A patch of protein surface that mixes greasy and acidic side chains sets a binder an awkward chemical problem. Nonpolar groups favor being covered, while carboxylates resist burial unless something replaces the water around them. The site here is such a patch, made mostly of strands and nearby loops on an Ig-like domain-containing protein from the fish genus Oryzias. The sequence may represent just one domain.

Target sequence: NPFLLIVAHVGQEITLPCRYDSSTNGEIPVCWGRGEIPLFGCRDELLATDGTSVKEESRASSRYQLLGRLDKGDVSLTIRDVREEDAGMYGCRVKIPGMFNDEKYYVDLSVVKAEEEPSTSENNKAAVYRQNQESSSMYGII

The binder is a 113-residue nanobody, numbered sequentially along its chain rather than by an antibody scheme.

Starting design: DVQLVESGGGLVQPGGSLRLSCAASESIVRIHAMAWYRQGPGEQRELVAVIVSSGRTNYADSVKGRFTISRDNAKNMVYLLMSNLRPEDTAVYYCNRVLAGPWGQGTQVTVSS

All structures here, and all verdicts on whether binding rises, falls or holds, are computed rather than measured. Each candidate mutates the running best, which at first is the starting design.

## Candidate 1: L99→E

Q: The binder's L99, in CDR3, rests against target V7 and M138. What is the predicted binding outcome of L99→E?

A: Roughly unchanged binding is predicted, so leucine stays. The glutamate keeps V7 and exchanges M138 for target N124 and A127. The binder shifts, and its H32 leaves target S110. These gains and losses may simply cancel.

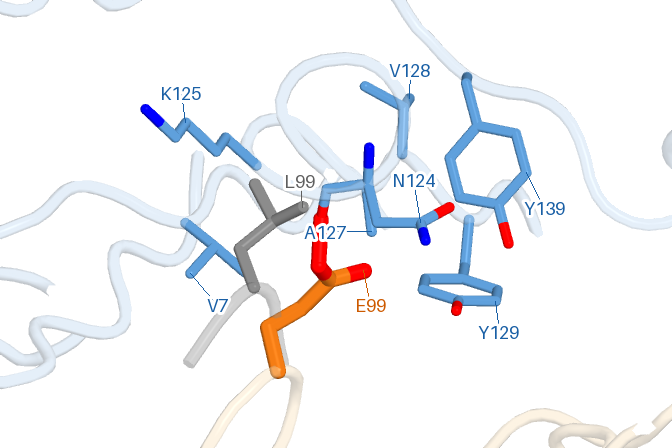
L99→E near target V7, N124 and A127, with the old side chain gray, the new one orange and target residues blue. Dashes in these pictures mark polar contacts in a single prediction; some don't hold up in repeat predictions, and the text doesn't count them.

## Candidate 2: H32→K

Q: In CDR1, the binder's H32 lies against target G88, D108, L109 and S110, and hydrogen bonds to D108. Does H32→K compromise predicted binding relative to the running best?

A: Yes, severely, and no reliable pose emerges. Lysine might seem a natural partner for an aspartate, but a flexible charged chain probably cannot reproduce the fit of a compact, hydrogen-bonding ring.

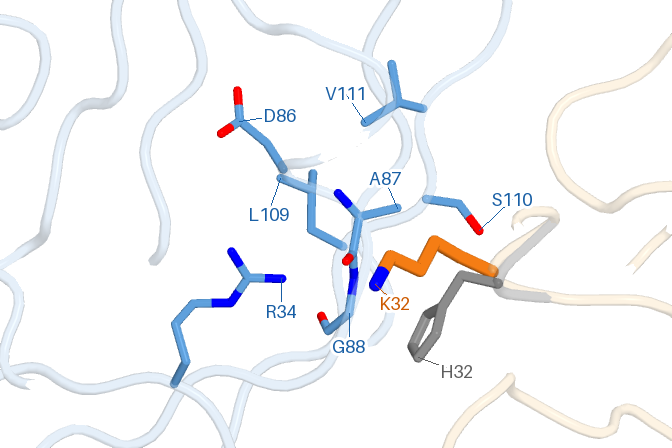
H32→K beside target G88, L109 and S110.

## Candidate 3: R97→I + L99→F + A100→S + G101→T

Q: In the binder's CDR3, R97 grazes target V111 and V112, L99 contacts V7 and M138, A100 brushes V112, and G101 just reaches E116. Imagine R97→I + L99→F + A100→S + G101→T. How would predicted affinity compare?

A: Much lower affinity is expected, and the binder's placement becomes uncertain. The loop loses a charge and a flexible glycine while gaining bulk, so its shape may change. No single mutation can be blamed.

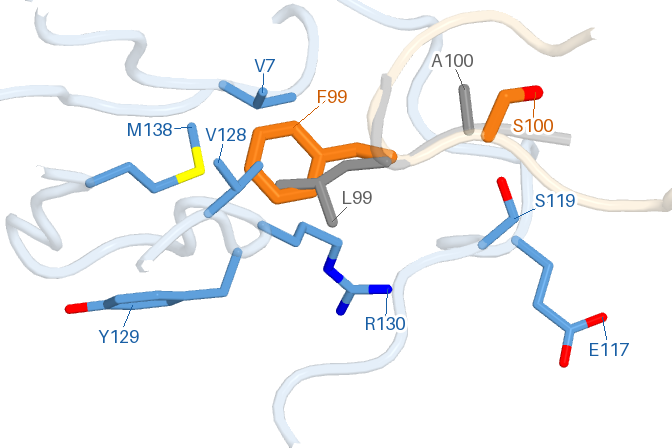
L99→F and A100→S near target V7, Y129 and M138.

## Candidate 4: R56→Q

Q: The binder's R56, in CDR2, leans on target F3 and M89 and forms a salt bridge with D108. How would you characterise predicted binding after R56→Q?

A: Heavily impaired, with no dependable model of the complex. Glutamine is shorter and neutral, so it cannot make the salt bridge. Arginine's combination of reach and positive charge appears to matter here.

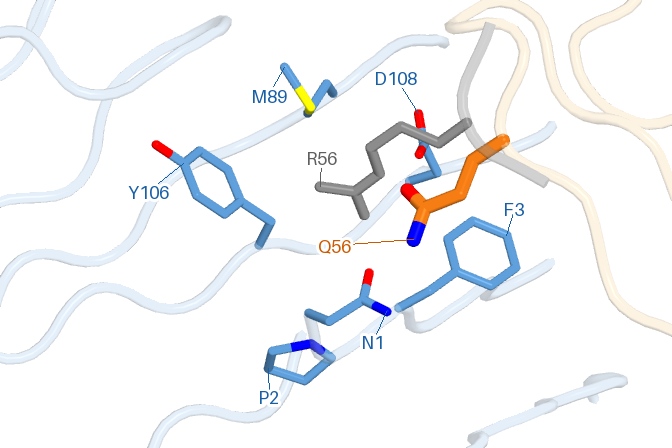
R56→Q beside target F3, M89 and D108.

## Candidate 5: H32→T

Q: Back in CDR1, the binder's H32 covers target G88 and the stretch from D108 to S110, hydrogen bonding to D108. Does H32→T compromise predicted binding?

A: Yes, by a wide margin, and the binder finds no convincing position. Threonine can hydrogen bond, but it is probably too short to do so here while covering the same surface.

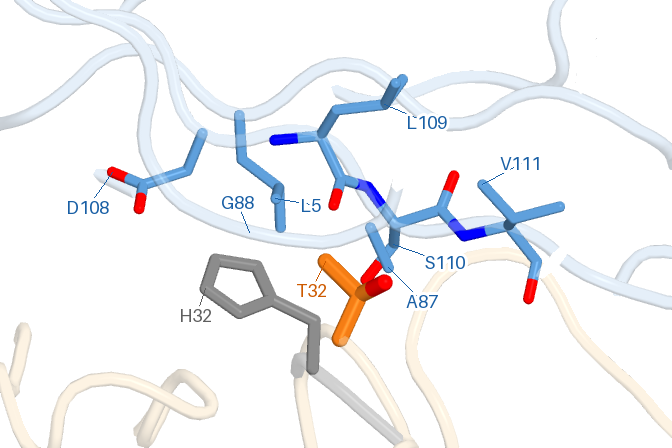
H32→T beside target G88, D108 and S110.

## Candidate 6: N58→W

Q: The binder's N58, in CDR2, touches only target F3. Imagine a version that differs from the running best by N58→W alone. How would its predicted affinity compare?

A: Much higher affinity is predicted, and this becomes the running best. Tryptophan keeps F3, extends to target Y129 and Q131, and hydrogen bonds to the backbone of R130. A broad ring with an NH donor plausibly suits this partly aromatic, partly polar surface.

The pose also moves. Binder R56 gains a hydrogen bond to the target's P2 backbone, and the backbone of binder Y59 gains one to Q131. Meanwhile R56 leaves target M89, and binder V98 leaves target L5.

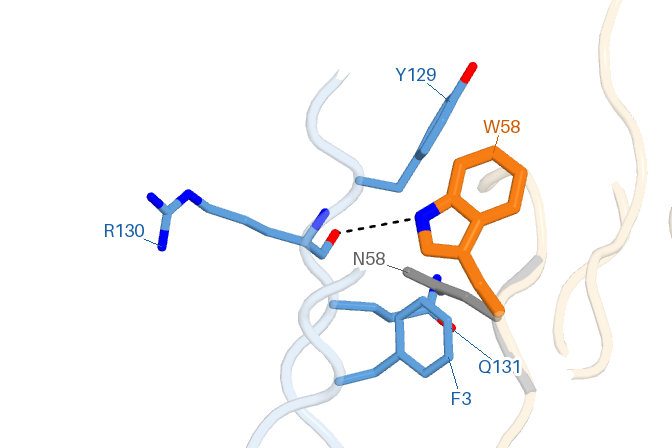
N58→W among target F3, Y129, R130 and Q131.

## Candidate 7: H32→I

Q: The binder's H32 now contacts target G88 and D108, still hydrogen bonding to the latter. What is the predicted outcome of H32→I?

A: Binding is predicted to suffer badly, and no trustworthy pose remains. Isoleucine offers the carboxylate no hydrogen bond. Taken with lysine and threonine, this suggests that the position needs histidine's shape and polarity together.

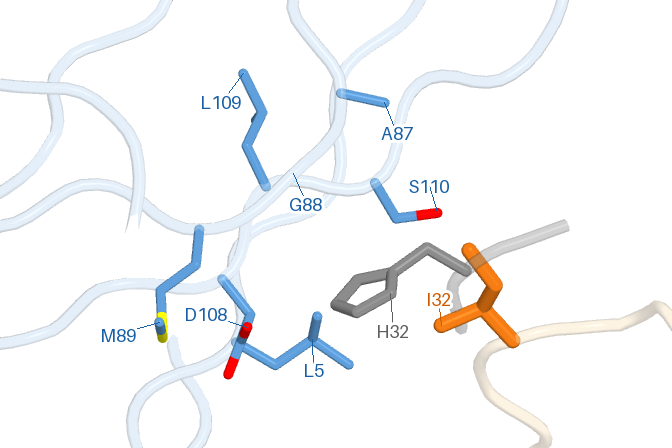
H32→I beside target G88, D108 and S110.

## Candidate 8: S54→G

Q: The binder's S54, in CDR2, sits against target M89. Does S54→G compromise predicted binding?

A: No, it roughly matches the running best, which keeps its serine. Glycine makes no lasting contact with the target, so the touch on M89 seems to contribute little in this pose.

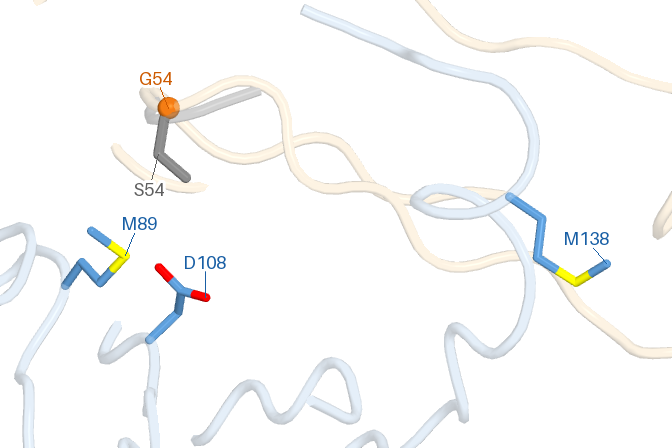
S54→G near target M89 and D108.

## Candidate 9: A33→P + V52→S + R97→S + P102→S

Q: Binder A33 in CDR1 meets target L5, and V52 in CDR2 meets F3 and D108. In CDR3, R97 now forms a salt bridge with target E116, while P102 has no regular partner. How would modelled affinity compare after A33→P + V52→S + R97→S + P102→S?

A: It falls far below the running best, with no credible pose. Lost nonpolar contact, a lost salt bridge and altered backbone constraints could each contribute, and this candidate cannot separate them.

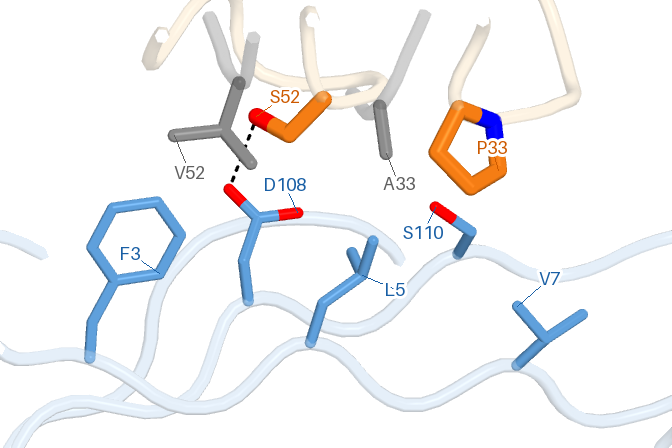
V52→S and A33→P near target F3, L5 and D108.

## Candidate 10: V52→T + W58→N + L99→Y + A100→G

Q: Binder V52 contacts target F3 and D108, while W58 spans F3, Y129 and Q131 and hydrogen bonds to the R130 backbone. Binder L99 touches target V7, and A100 makes no steady contact. Characterise predicted binding after V52→T + W58→N + L99→Y + A100→G.

A: Greatly impaired, and the complex cannot be modelled with confidence. Undoing the tryptophan is a likely cost. However, the starting design holds a pose with N58, so the other mutations probably share responsibility.

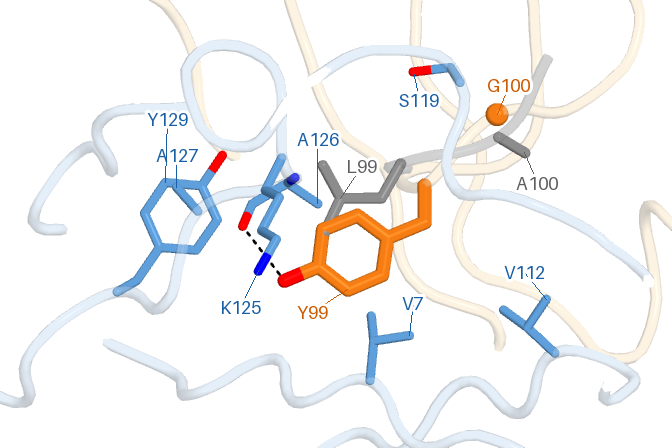
L99→Y and A100→G near target V7, V112 and Y129.

## Candidate 11: V52→Y

Q: The binder's V52 nestles against target F3 and D108. Does V52→Y on its own compromise predicted binding?

A: Yes, drastically, leaving no reliable pose. Tyrosine probably overfills a space that valine fits. The serine and threonine tried here came with other mutations, so they say less about this position.

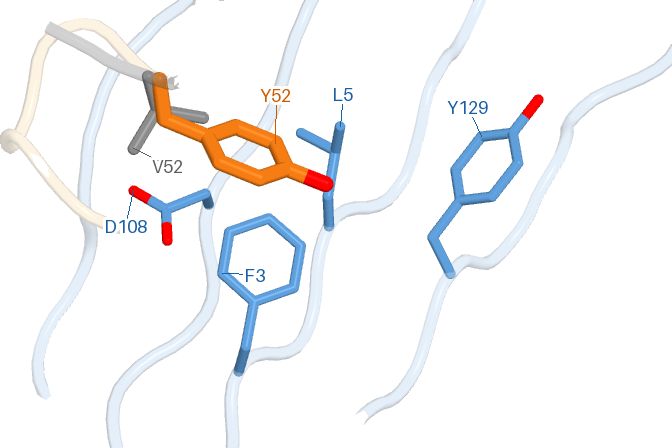
V52→Y beside target F3, L5 and D108.

## Candidate 12: L99→E

Q: With W58 in place, the binder's L99 contacts only target V7. Imagine L99→E in this setting. How would predicted affinity compare?

A: Higher affinity is predicted, and E99 joins the running best. Glutamate keeps V7 and hydrogen bonds to target Y129, while binder V98 regains target L5.

The same mutation was neutral in candidate 1. A plausible explanation is that the pose adopted with W58 lets the carboxylate reach Y129, and leucine no longer has an M138 contact to give up.

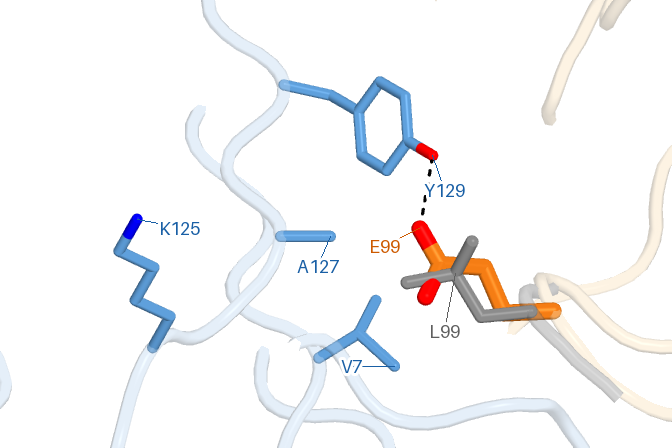
L99→E near target V7 and Y129.

## Candidate 13: T57→F

Q: The binder's T57, in CDR2, only skims target F3, Q131 and Q133. What is the predicted outcome of T57→F?

A: Binding is predicted to weaken, so threonine stays. Phenylalanine settles against Q133 and binder V98 picks up target V7. Those added contacts do not explain the decline.

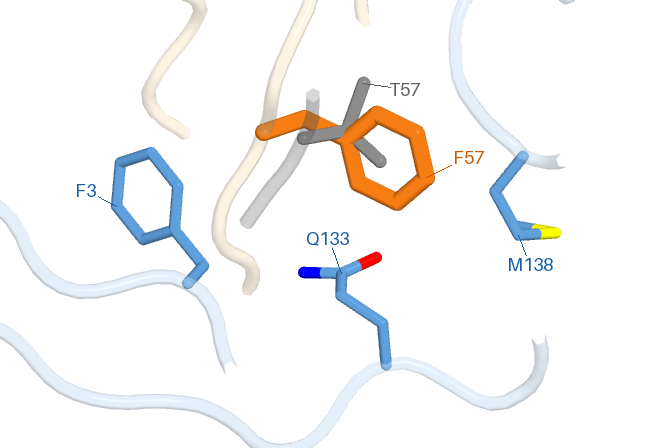
T57→F near target F3, Q133 and M138.

## Candidate 14: A33→L + V52→Q + R56→F + T57→V

Q: Binder A33 grazes target L5 and S110, V52 contacts F3 and D108, and T57 brushes F3, Q131 and Q133. Binder R56 lies against F3 and Q133, hydrogen bonds to the P2 backbone and pairs with D108. Does A33→L + V52→Q + R56→F + T57→V compromise predicted binding?

A: Yes, sharply, and the pose is left unresolved. Removing the arginine and enlarging position 52 both echo earlier single mutations that fared poorly, though neither is isolated here.

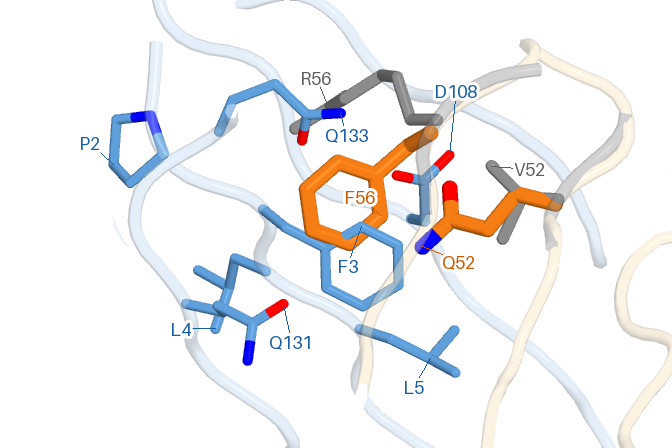
R56→F and V52→Q near target P2, F3 and D108.

## Candidate 15: I31→T

Q: The binder's I31, in CDR1, has no consistent contact with the target. Imagine a version carrying I31→T alone. How would predicted affinity compare?

A: Lower affinity is expected, and the running best is unchanged. Threonine meets target A87 and makes a backbone-to-backbone hydrogen bond with G88, but the binder shifts. Its H32 leaves G88 and D108 for S110 and V111, hydrogen bonding to the V111 backbone. Giving up an acidic partner for the histidine may cost more than the new contacts return.

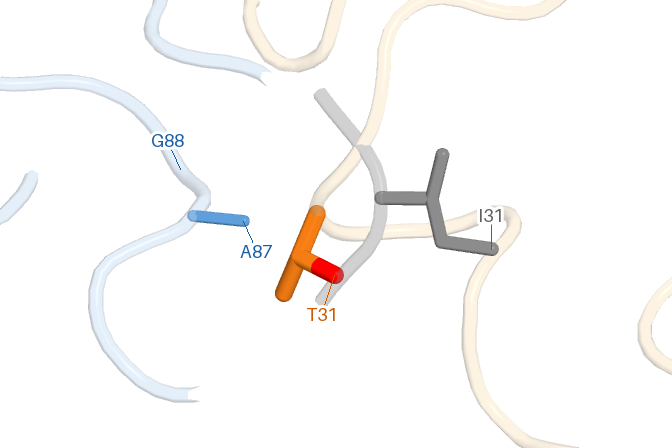
I31→T beside target A87 and G88.

## Candidate 16: I31→T + R97→K + A100→G + G101→Y

Q: In the running best, binder I31 in CDR1 and R97 and G101 in CDR3 have no steady target partners, while A100 just brushes target V112. Characterise predicted binding after I31→T + R97→K + A100→G + G101→Y.

A: Improved binding is predicted, and all four mutations are kept. T31 again engages target A87 and the G88 backbone. K97 forms a salt bridge with target E84, hydrogen bonds to the V111 backbone and rests on V112. G100 still only grazes V112, and Y101 lies against target E115.

The pose shifts, and binder H32 again trades G88 and D108 for S110 and the V111 backbone. This time it also hydrogen bonds to E84. Since I31→T alone was unfavorable, the CDR3 mutations appear to make the shifted arrangement worthwhile, although none can be credited individually.

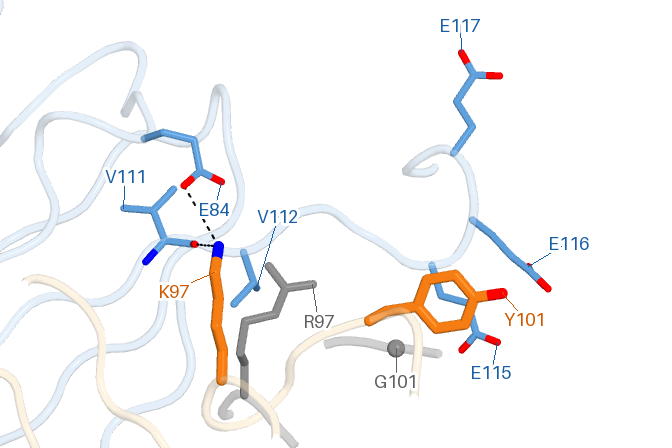
R97→K and G101→Y near target E84, V111, V112 and E115.

## What this target wants

The best design overall is candidate 16, predicted to bind far better than the start. Its interface is confidently modelled, and it carries I31→T + N58→W + R97→K + L99→E + A100→G + G101→Y.

Final design: DVQLVESGGGLVQPGGSLRLSCAASESIVRTHAMAWYRQGPGEQRELVAVIVSSGRTWYADSVKGRFTISRDNAKNMVYLLMSNLRPEDTAVYYCNKVEGYPWGQGTQVTVSS

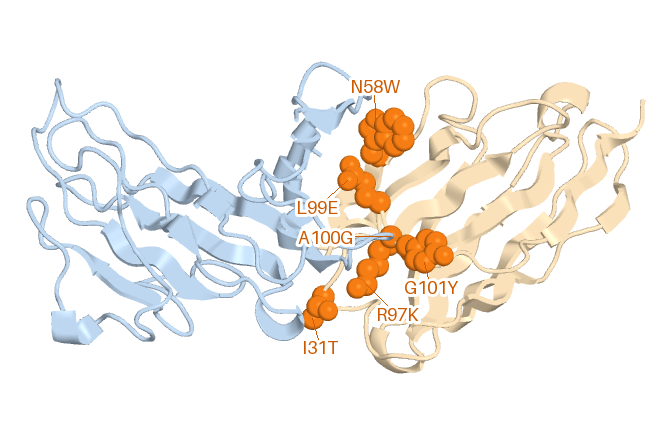
The whole final complex, with the target pale blue, the binder pale orange and side chains that differ from the start as orange spheres.

The predictions favor covering the target's nonpolar strand residues with side chains of suitable size. Binder V52 sits on F3 and L5, A33 on L5, and V98 on L5 and V7. Tryptophan at binder position 58 gives the largest predicted gain, and in the final model it spans target F3, Q131 and S136 to M138.

They also favor polar partners around that cover. Binder H32 and K97 meet target E84, binder S53 and S54 hydrogen bond to D108, and binder E99 hydrogen bonds to Y129. Arginine is preferred over glutamine at binder position 56, though in the final pose it contacts the target's first three residues and no longer pairs with D108.

The predictions argue against lysine, threonine or isoleucine at binder position 32, against removing R56, and against tyrosine at 52 or phenylalanine at 57. Other choices depend on context: E99 is favored once W58 is present, and T31 only alongside the reworked CDR3.